The starting design is an 82-residue helical minibinder, and its target is a serine protease from Kyrpidia.

Target sequence: MRCWADIRGDIVVFTLEETSSGQVQPRPPVSPEVSRAMPGRSGVLIHAVGGVGLNQIGGCIDVLNIHAYVKQIDVPRLAYVATDVRQLTAFMRVAKAWGLHGRASYFNHMADALEHLGGSSVRAVMTA

Starting design: MTFVEELRRYVDRGEYAEALRLLDRAASGFFAGDEAIIRDVFTDESMRKSIEILRRAASRAPPDYAWQFDIGIQFFEALLAQ

Co-folded model of the target and the binder:
Amino acid sequence: MRCWADIRGDIVVFTLEETSSGQVQPRPPVSPEVSRAMPGRSGVLIHAVGGVGLNQIGGCIDVLNIHAYVKQIDVPRLAYVATDVRQLTAFMRVAKAWGLHGRASYFNHMADALEHLGGSSVRAVMTA
Amino acid sequence: MTFVEELRRYVDRGEYAEALRLLDRAASGFFAGDEAIIRDVFTDESMRKSIEILRRAASRAPPDYAWQFDIGIQFFEALLAQ
Repeated sequence: MRCWADIRGDIVVFTLEETSSGQVQPRPPVSPEVSRAMPGRSGVLIHAVGGVGLNQIGGCIDVLNIHAYVKQIDVPRLAYVATDVRQLTAFMRVAKAWGLHGRASYFNHMADALEHLGGSSVRAVMTA
Repeated sequence: MTFVEELRRYVDRGEYAEALRLLDRAASGFFAGDEAIIRDVFTDESMRKSIEILRRAASRAPPDYAWQFDIGIQFFEALLAQ
């Protein structure tokens, strides 16, 4: 599995992608550069592309790292994006384990999640 | 051998890669609902002992390992806070 972070305006976007080799990323997804940029941001988006396994969503160190960081910086909104509802259900279990479910919303499409994080009333697939 | 005993052994020997693999298996087992892992690792007593061991590991280990031990600590702390 591969994980990385991008800054898109006021949103930090984490992407999880299954690789053909199944290799684990050697670096944490929250780099010092991203960490310095995240305070004051309005939200975090976590995007799992197709093929990311349910066990990887639950248990991999990259997912734990992302959620530990999100917990510490206390962002007001968290959104998950995945095309498979089972992936979104796995993310809900992770958010609950971290005590983040109260600020989490779940979407099938990136555009809906970004609109929600911008303050829109877009209907989520699942909410807290 | 319990998870705490095994974790302590790896950390005391400076076998940080092995300690991380043990943590990865524990996290995977937790989210999979593995009853044996949950009973061994995710009791309040075991989690508190594991945090103590991981704090020691994070203080001694190279940075590449230390950040991962810190993540493990934060995960156990989040579970204990519930």

The binder sits mainly on its fifth helix. There, Trp67, Gln68 and Ile71 cover the target's Ile61, Leu64 and Asn65, while Gln74, Phe75, Ala78 and Leu79 gather around the target's Ala97 and Trp98. The binder's Phe31 reaches in from helix 2, and its terminal Gln82 hydrogen-bonds to the target backbone. All structures and outcomes here are computed estimates, not measurements.

Each variant changes the template, meaning the best binder so far.

## Variant 1

Problem: Evaluate how glutamine 74 to asparagine and leucine 79 to tyrosine affect the binder. Gln74 touches target Ala68 and Trp98 and hydrogen-bonds to Gln72; Leu79 meets target Ala97.

Solution: The variant probably falls far short of the template, and cannot be placed reliably on the target. Asparagine may be too short, or tyrosine too bulky.

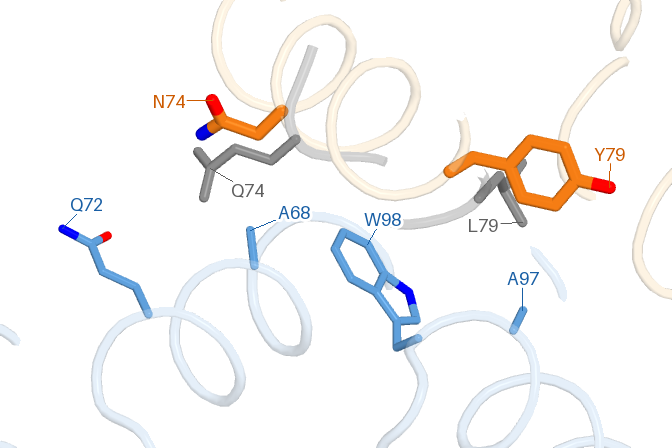
Glutamine 74 to asparagine and leucine 79 to tyrosine, with old side chains gray, new ones orange, and target Ala68, Gln72, Ala97 and Trp98 blue. These views use one predicted model apiece and draw its polar contacts as dashes; some don't hold up in repeat predictions, and the text doesn't count them.

## Variant 2

Problem: Do glutamine 68 to phenylalanine and phenylalanine 75 to proline cost any binding? Gln68 rests against target Ile61, and Phe75 against target Leu64 and Trp98.

Solution: Yes, a large loss is predicted, and no dependable complex emerges. Proline is the likelier cause, since it removes an aromatic ring and tends to break helices.

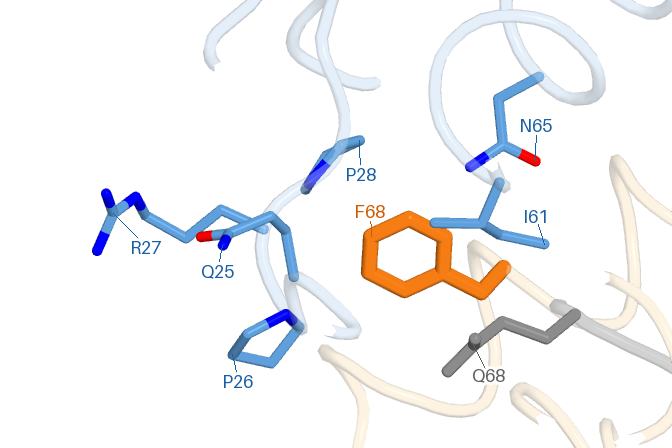
Glutamine 68 to phenylalanine, near target Pro26, Ile61 and Asn65.

## Variant 3

Problem: Would alanine 27 to glutamine and phenylalanine 75 to histidine strengthen the grip? Ala27, in helix 2, grazes target Gly59 and Leu64; Phe75 lies against target Leu64 and Trp98.

Solution: No, the predicted grip is far weaker, and the binder's position becomes uncertain. Both changes bring polar groups toward a hydrophobic patch, which probably suits them poorly.

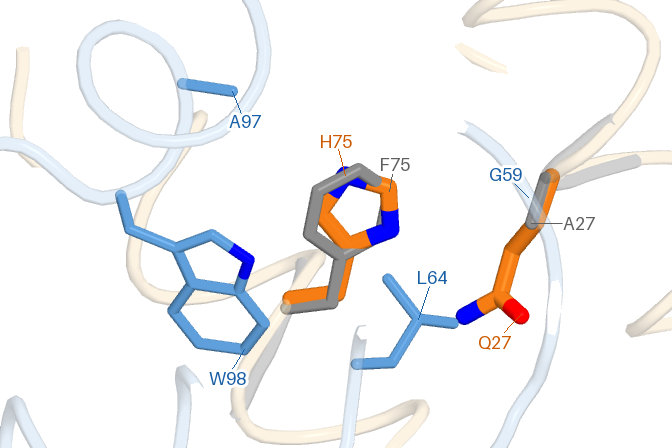
Alanine 27 to glutamine and phenylalanine 75 to histidine, overlaid on the template's pose beside target Gly59, Leu64 and Trp98.

## Variant 4

Problem: With serine 28 to lysine and isoleucine 71 to threonine, does the design bind less or more avidly? Ser28, in helix 2, brushes target Gly59; Ile71 contacts target Ile61, Leu64 and Asn65.

Solution: More avidly, by prediction, so both changes enter the template. Lys28 reaches target Cys60, and the binder's Phe31 gains target Gly59. Thr71 keeps target Leu64 and Asn65 and adds a hydrogen bond to the latter. Its methyl and hydroxyl plausibly suit this partly polar spot, though either change could supply the gain.

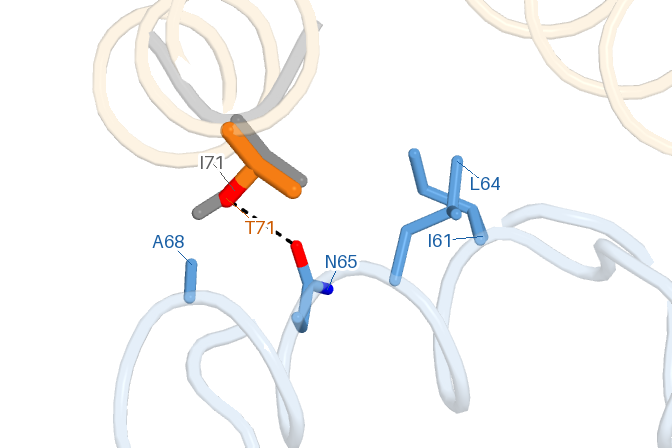
Isoleucine 71 to threonine, near target Ile61, Leu64 and Asn65.

## Variant 5

Problem: Do aspartate 24 to valine and threonine 71 to glycine make a tighter or looser binder? Asp24, in helix 2, touches target Val24 and hydrogen-bonds to the backbone of target Ile61; Thr71 holds target Leu64 and Asn65.

Solution: Far looser, as modelled. The new valine touches both of aspartate's partners without the hydrogen bond, glycine makes only faint contact, and binder Ala27 and Phe31 lose target Gly59. Lost hydrogen bonds and a more flexible helix 5 may both contribute.

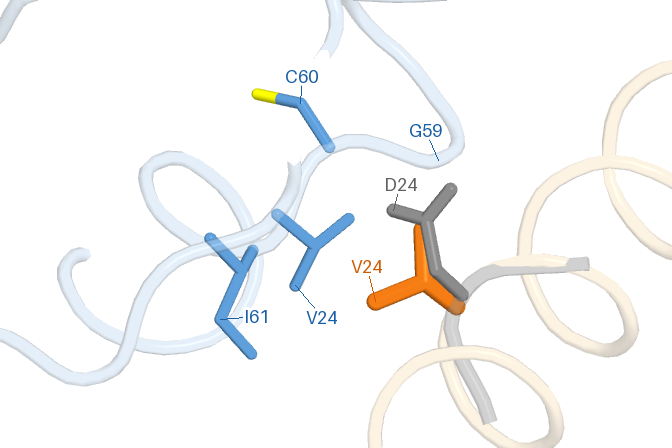
Aspartate 24 to valine, near the target's Val24, Cys60 and Ile61.

## Variant 6

Problem: Is phenylalanine 30 to valine with tyrosine 65 to proline an upgrade? Phe30, in helix 2, skims target Ala97; Tyr65, in helix 5, leans on target Pro26.

Solution: No, it is a steep predicted downgrade, with no trustworthy bound arrangement. Proline may distort the helix, and losing two rings may loosen the binder's fold.

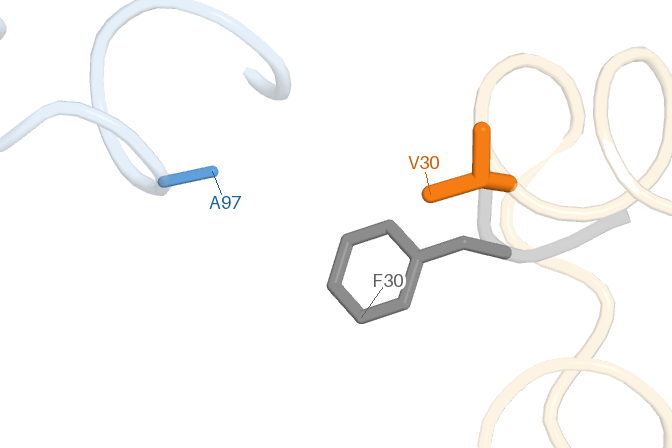
Phenylalanine 30 to valine, beside target Ala97.

## Variant 7

Problem: Evaluate changing both phenylalanine 31 and phenylalanine 75 to lysine. Phe31 contacts target Gly58, Gly59, Val94 and Ala97; Phe75 covers target Leu64 and Trp98.

Solution: The variant probably underperforms the template badly, and its placement is unresolved. Burying charges on these largely nonpolar surfaces is likely costly.

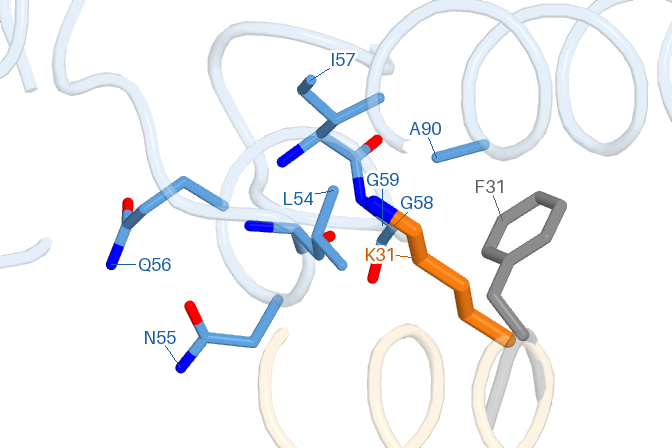
Phenylalanine 31 to lysine, overlaid on the template's pose near target Asn55, Gly58 and Gly59.

## Variant 8

Problem: Do lysine 28 to glutamate and aspartate 64 to serine cost anything? Lys28 touches target Cys60; Asp64, in helix 5, touches target Pro26.

Solution: Yes, predicted binding drops. Glu28 shifts to target Asn55, Ser64 keeps target Pro26, and the binder's Phe31 backbone gains a hydrogen bond to target Arg93. These contacts do not clearly explain the loss.

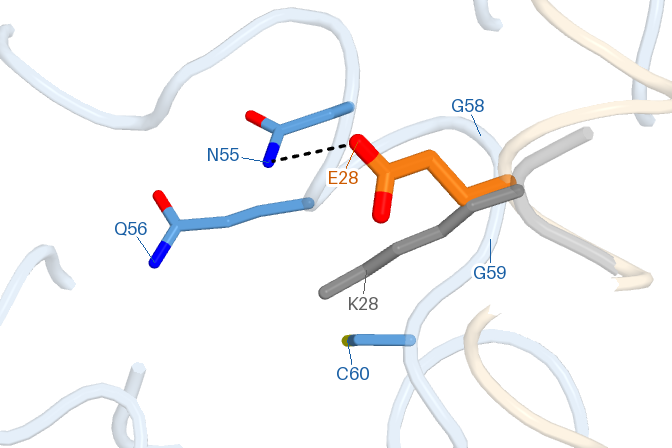
Lysine 28 to glutamate, near target Asn55, Gly59 and Cys60.

## Variant 9

Problem: Would glutamine 68 to methionine and glutamine 82 to valine strengthen the grip? Gln68 now lightly touches target residues 25 to 27, Ile61 and Asn65; Gln82 hydrogen-bonds to the backbone of target Ala97.

Solution: No, the computed grip weakens. Met68 settles against target Ile61, but Val82 only grazes target Ala97. Losing the terminal hydrogen bond may outweigh the added contact.

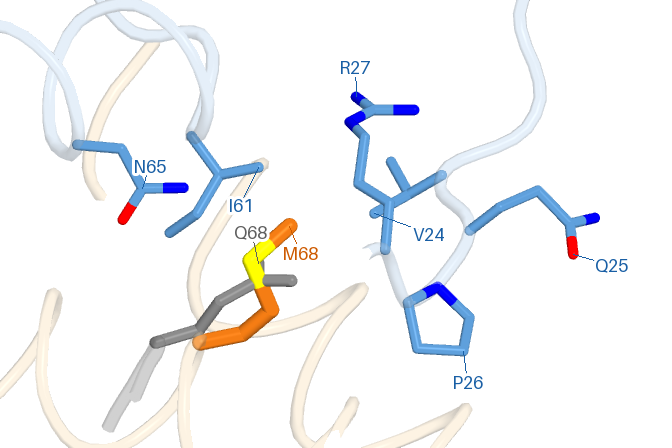
Glutamine 68 to methionine, near target Arg27, Ile61 and Asn65.

## Variant 10

Problem: With threonine 71 to tyrosine, does the design bind less or more avidly? Thr71 sits against target Leu64 and hydrogen-bonds to target Asn65.

Solution: Much less avidly, the prediction says, with no convincing fit. This site has accommodated isoleucine and threonine but probably lacks room for a ring.

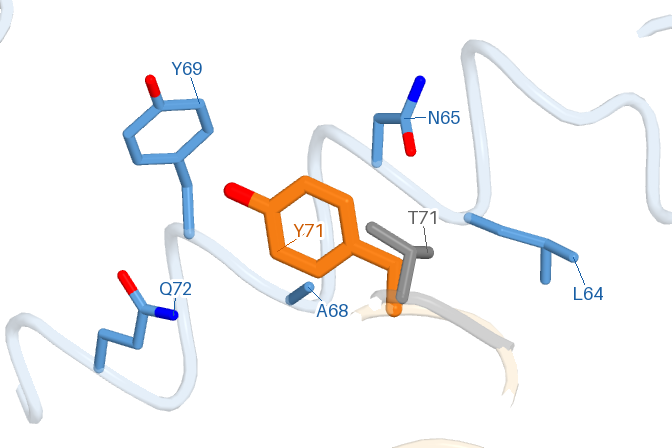
Threonine 71 to tyrosine, overlaid on the template's pose near target Leu64, Asn65 and Ala68.

## Variant 11

Problem: Do glycine 33 to glutamate and glutamine 74 to lysine make a tighter or looser binder? Gly33, in a loop, has no lasting target contact; Gln74 now touches target Trp98.

Solution: Far tighter, as computed, and both changes join the template. Lys74 lies along target Ala68 and Trp98 and hydrogen-bonds to Gln72, while the binder's Glu33 finds no steady partner. Lysine's long chain and polar tip seem suited here, although an indirect contribution from glutamate remains possible.

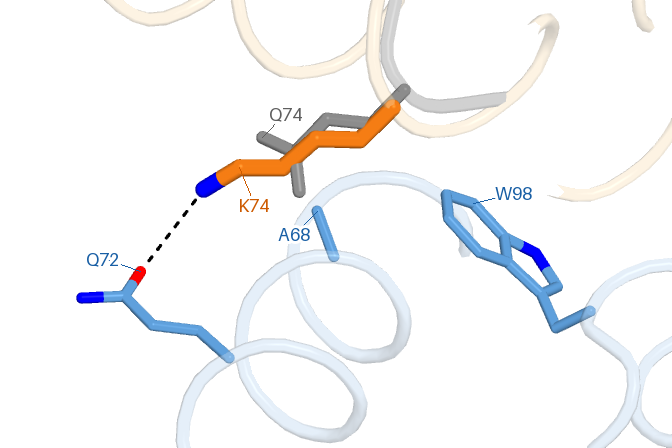
Glutamine 74 to lysine, near target Ala68, Gln72 and Trp98.

## Variant 12

Problem: Is arginine 39 to asparagine an upgrade? Arg39, in helix 3, makes no persistent contact with the target.

Solution: No, it is a predicted sidegrade, and the template keeps arginine. Asn39 is equally uninvolved, which probably explains the similar result.

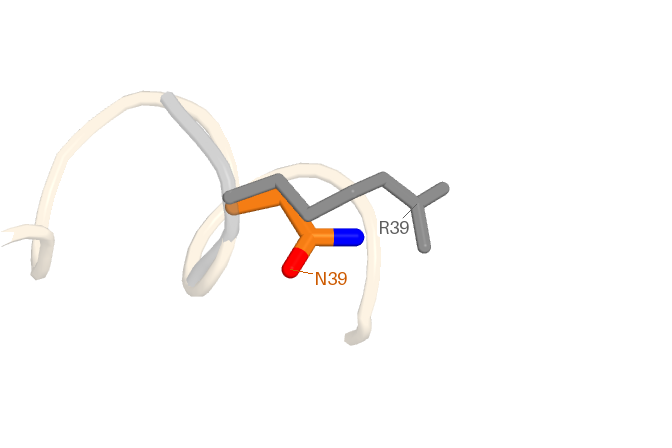
Arginine 39 to asparagine, with no target residue close enough to draw.

## Variant 13

Problem: Evaluate phenylalanine 31 to tyrosine. The existing ring nestles among target Gly58, Gly59, Val94 and Ala97.

Solution: The variant probably performs far below the template. Tyr31 adds contacts with target Leu64 and Trp98, including a hydrogen bond to Trp98. However, binder Ala27, Thr71 and Lys74 lose target Gly59, Ala68 and Trp98, respectively. Accommodating the hydroxyl may disturb the wider interface, so extra local contacts can mislead.

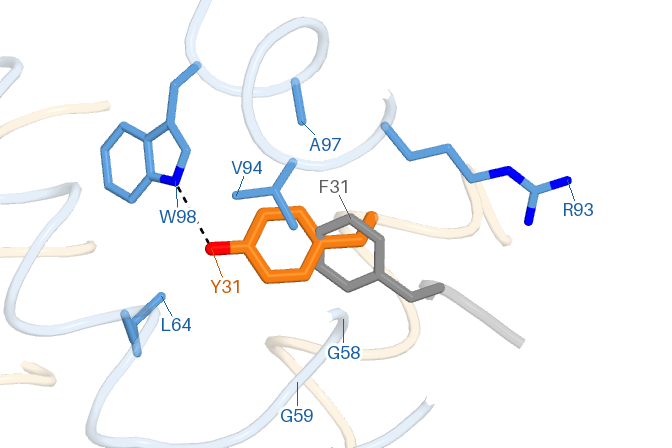
Phenylalanine 31 to tyrosine, among target Gly58, Leu64, Val94 and Trp98.

## Variant 14

Problem: Does changing both phenylalanine 30 and leucine 79 to isoleucine cost any binding? Phe30 brushes target Ala97, and Leu79 rests against it.

Solution: Yes, a heavy loss is expected. Ile30 loses steady contact and Ile79 scarcely reaches target Ala97, while binder Thr71, Lys74 and Gln82 also shed interactions. Branching near the backbone may fit these helical positions poorly.

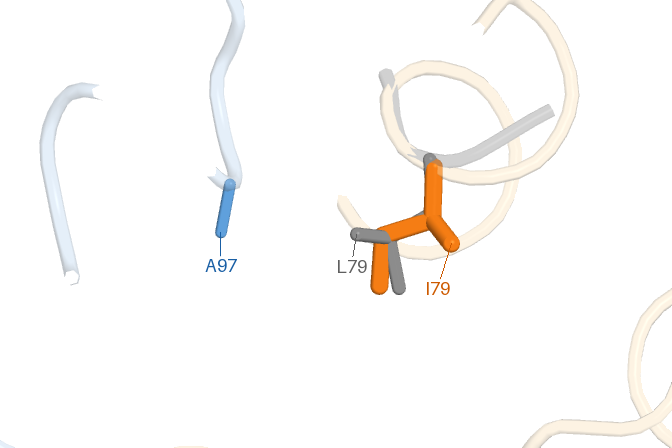
Leucine 79 to isoleucine, beside target Ala97.

## Variant 15

Problem: Would glutamine 82 to threonine strengthen the grip? Gln82 now hydrogen-bonds to the backbone of target Lys96 and Ala97.

Solution: No, the modelled grip weakens. Thr82 makes no stable contact, and binder Thr71 loses target Ala68. Threonine's hydroxyl probably cannot reach where the amide does.

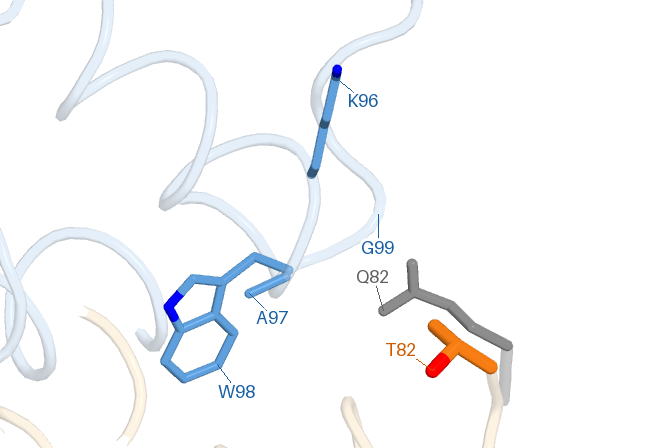
Glutamine 82 to threonine, near target Lys96 and Ala97.

## Variant 16

Problem: With phenylalanine 31 to arginine, does the design bind less or more avidly? Phe31 bridges target Gly58, Gly59, Val94 and Ala97.

Solution: Far less avidly, by prediction, and no reliable binding mode appears. This snug site probably cannot accommodate a long, charged side chain.

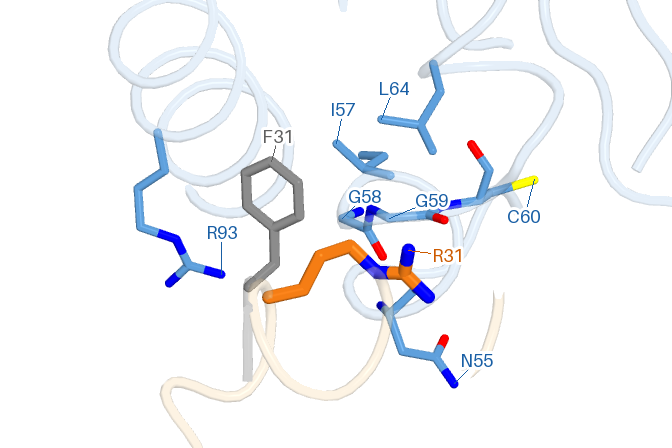
Phenylalanine 31 to arginine, overlaid on the template's pose near target Gly58, Leu64 and Arg93.

## Variant 17

Problem: Do phenylalanine 31 to isoleucine and glutamine 68 to glutamate make a tighter or looser binder? Phe31 occupies the same site; Gln68 now touches target Pro26 and Ile61 and hydrogen-bonds to target Asn65 and the Arg27 backbone.

Solution: Much looser, as modelled, with the binder's placement in doubt. Isoleucine may not replace the flat ring, and glutamate loses glutamine's hydrogen-bond donor. Either could be responsible.

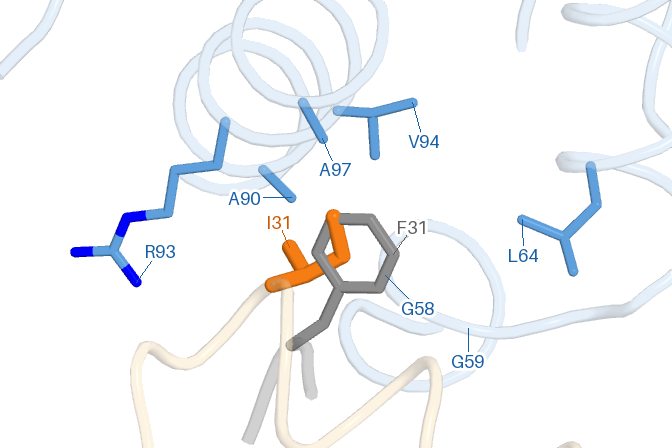
Phenylalanine 31 to isoleucine, near target Gly58, Val94 and Ala97.

## Variant 18

Problem: Is lysine 74 to serine with leucine 79 to phenylalanine an upgrade? Lys74 engages target Ala68, Gln72 and Trp98; Leu79 meets target Ala97.

Solution: No, it is a large predicted downgrade. Ser74 retains only target Trp98, while Phe79 still touches target Ala97. Serine's short reach is a plausible cause, though the larger ring may also matter.

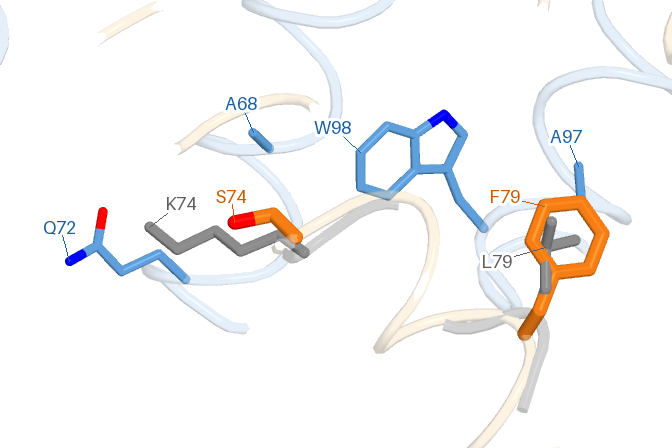
Lysine 74 to serine and leucine 79 to phenylalanine, near target Ala68, Gln72, Ala97 and Trp98.

## Variant 19

Problem: Evaluate glutamine 82 to asparagine. Gln82 ties the binder's end to the backbone of target Lys96 and Ala97.

Solution: The variant probably outperforms the template, and replaces it. Asn82 keeps only the hydrogen bond to target Ala97. Binder Phe31 gains target Arg93, and binder Trp67 and Thr71 gain target Ile61, though Thr71 loses target Ala68. The shorter amide may let the binder seat better while staying anchored.

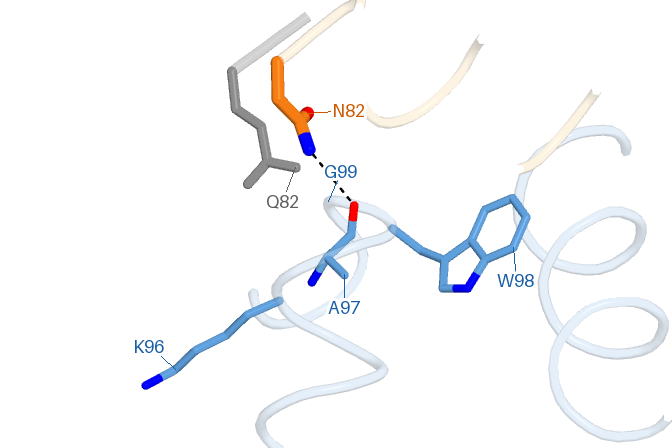
Glutamine 82 to asparagine, near target Lys96 and Ala97.

## What the target wants

The best design is variant 19, predicted to bind far better than the start. It carries Lys28, Glu33, Thr71, Lys74 and Asn82.

Final design: MTFVEELRRYVDRGEYAEALRLLDRAAKGFFAEDEAIIRDVFTDESMRKSIEILRRAASRAPPDYAWQFDTGIKFFEALLAN

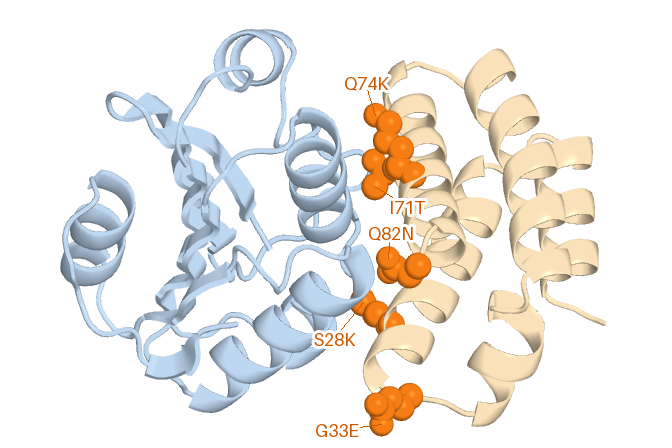
The final complex, with the target pale blue, the binder pale orange and side chains that differ from the start as orange spheres.

The predictions favor a hydrophobic center on the binder: Phe31 against target Gly58, Gly59, Val94 and Ala97, Phe75 against target Leu64 and Trp98, and Ala78 and Leu79 over target Trp98 and Ala97. Evidence is clearest for Phe31, where even tyrosine fares badly; positions 75 and 79 change only alongside others. The binder's Trp67, never varied, extends the interface over target residues 27 to 29, Ile61 and Asn65.

Around that center, they favor polar side chains of suitable length. Thr71 hydrogen-bonds to target Asn65, and an amide at binder position 82, preferably asparagine, reaches the backbone of target Ala97. Lysines at binder positions 28 and 74 are also favored, although, like Thr71, each arrives in a paired change, and Lys74 keeps only its contact with target Ala68 in the final model.

The predictions argue against charged or polar groups at binder positions 31 and 75, a large ring at 71, and threonine at 82. With less certainty, they also discourage proline or glycine within helix 5.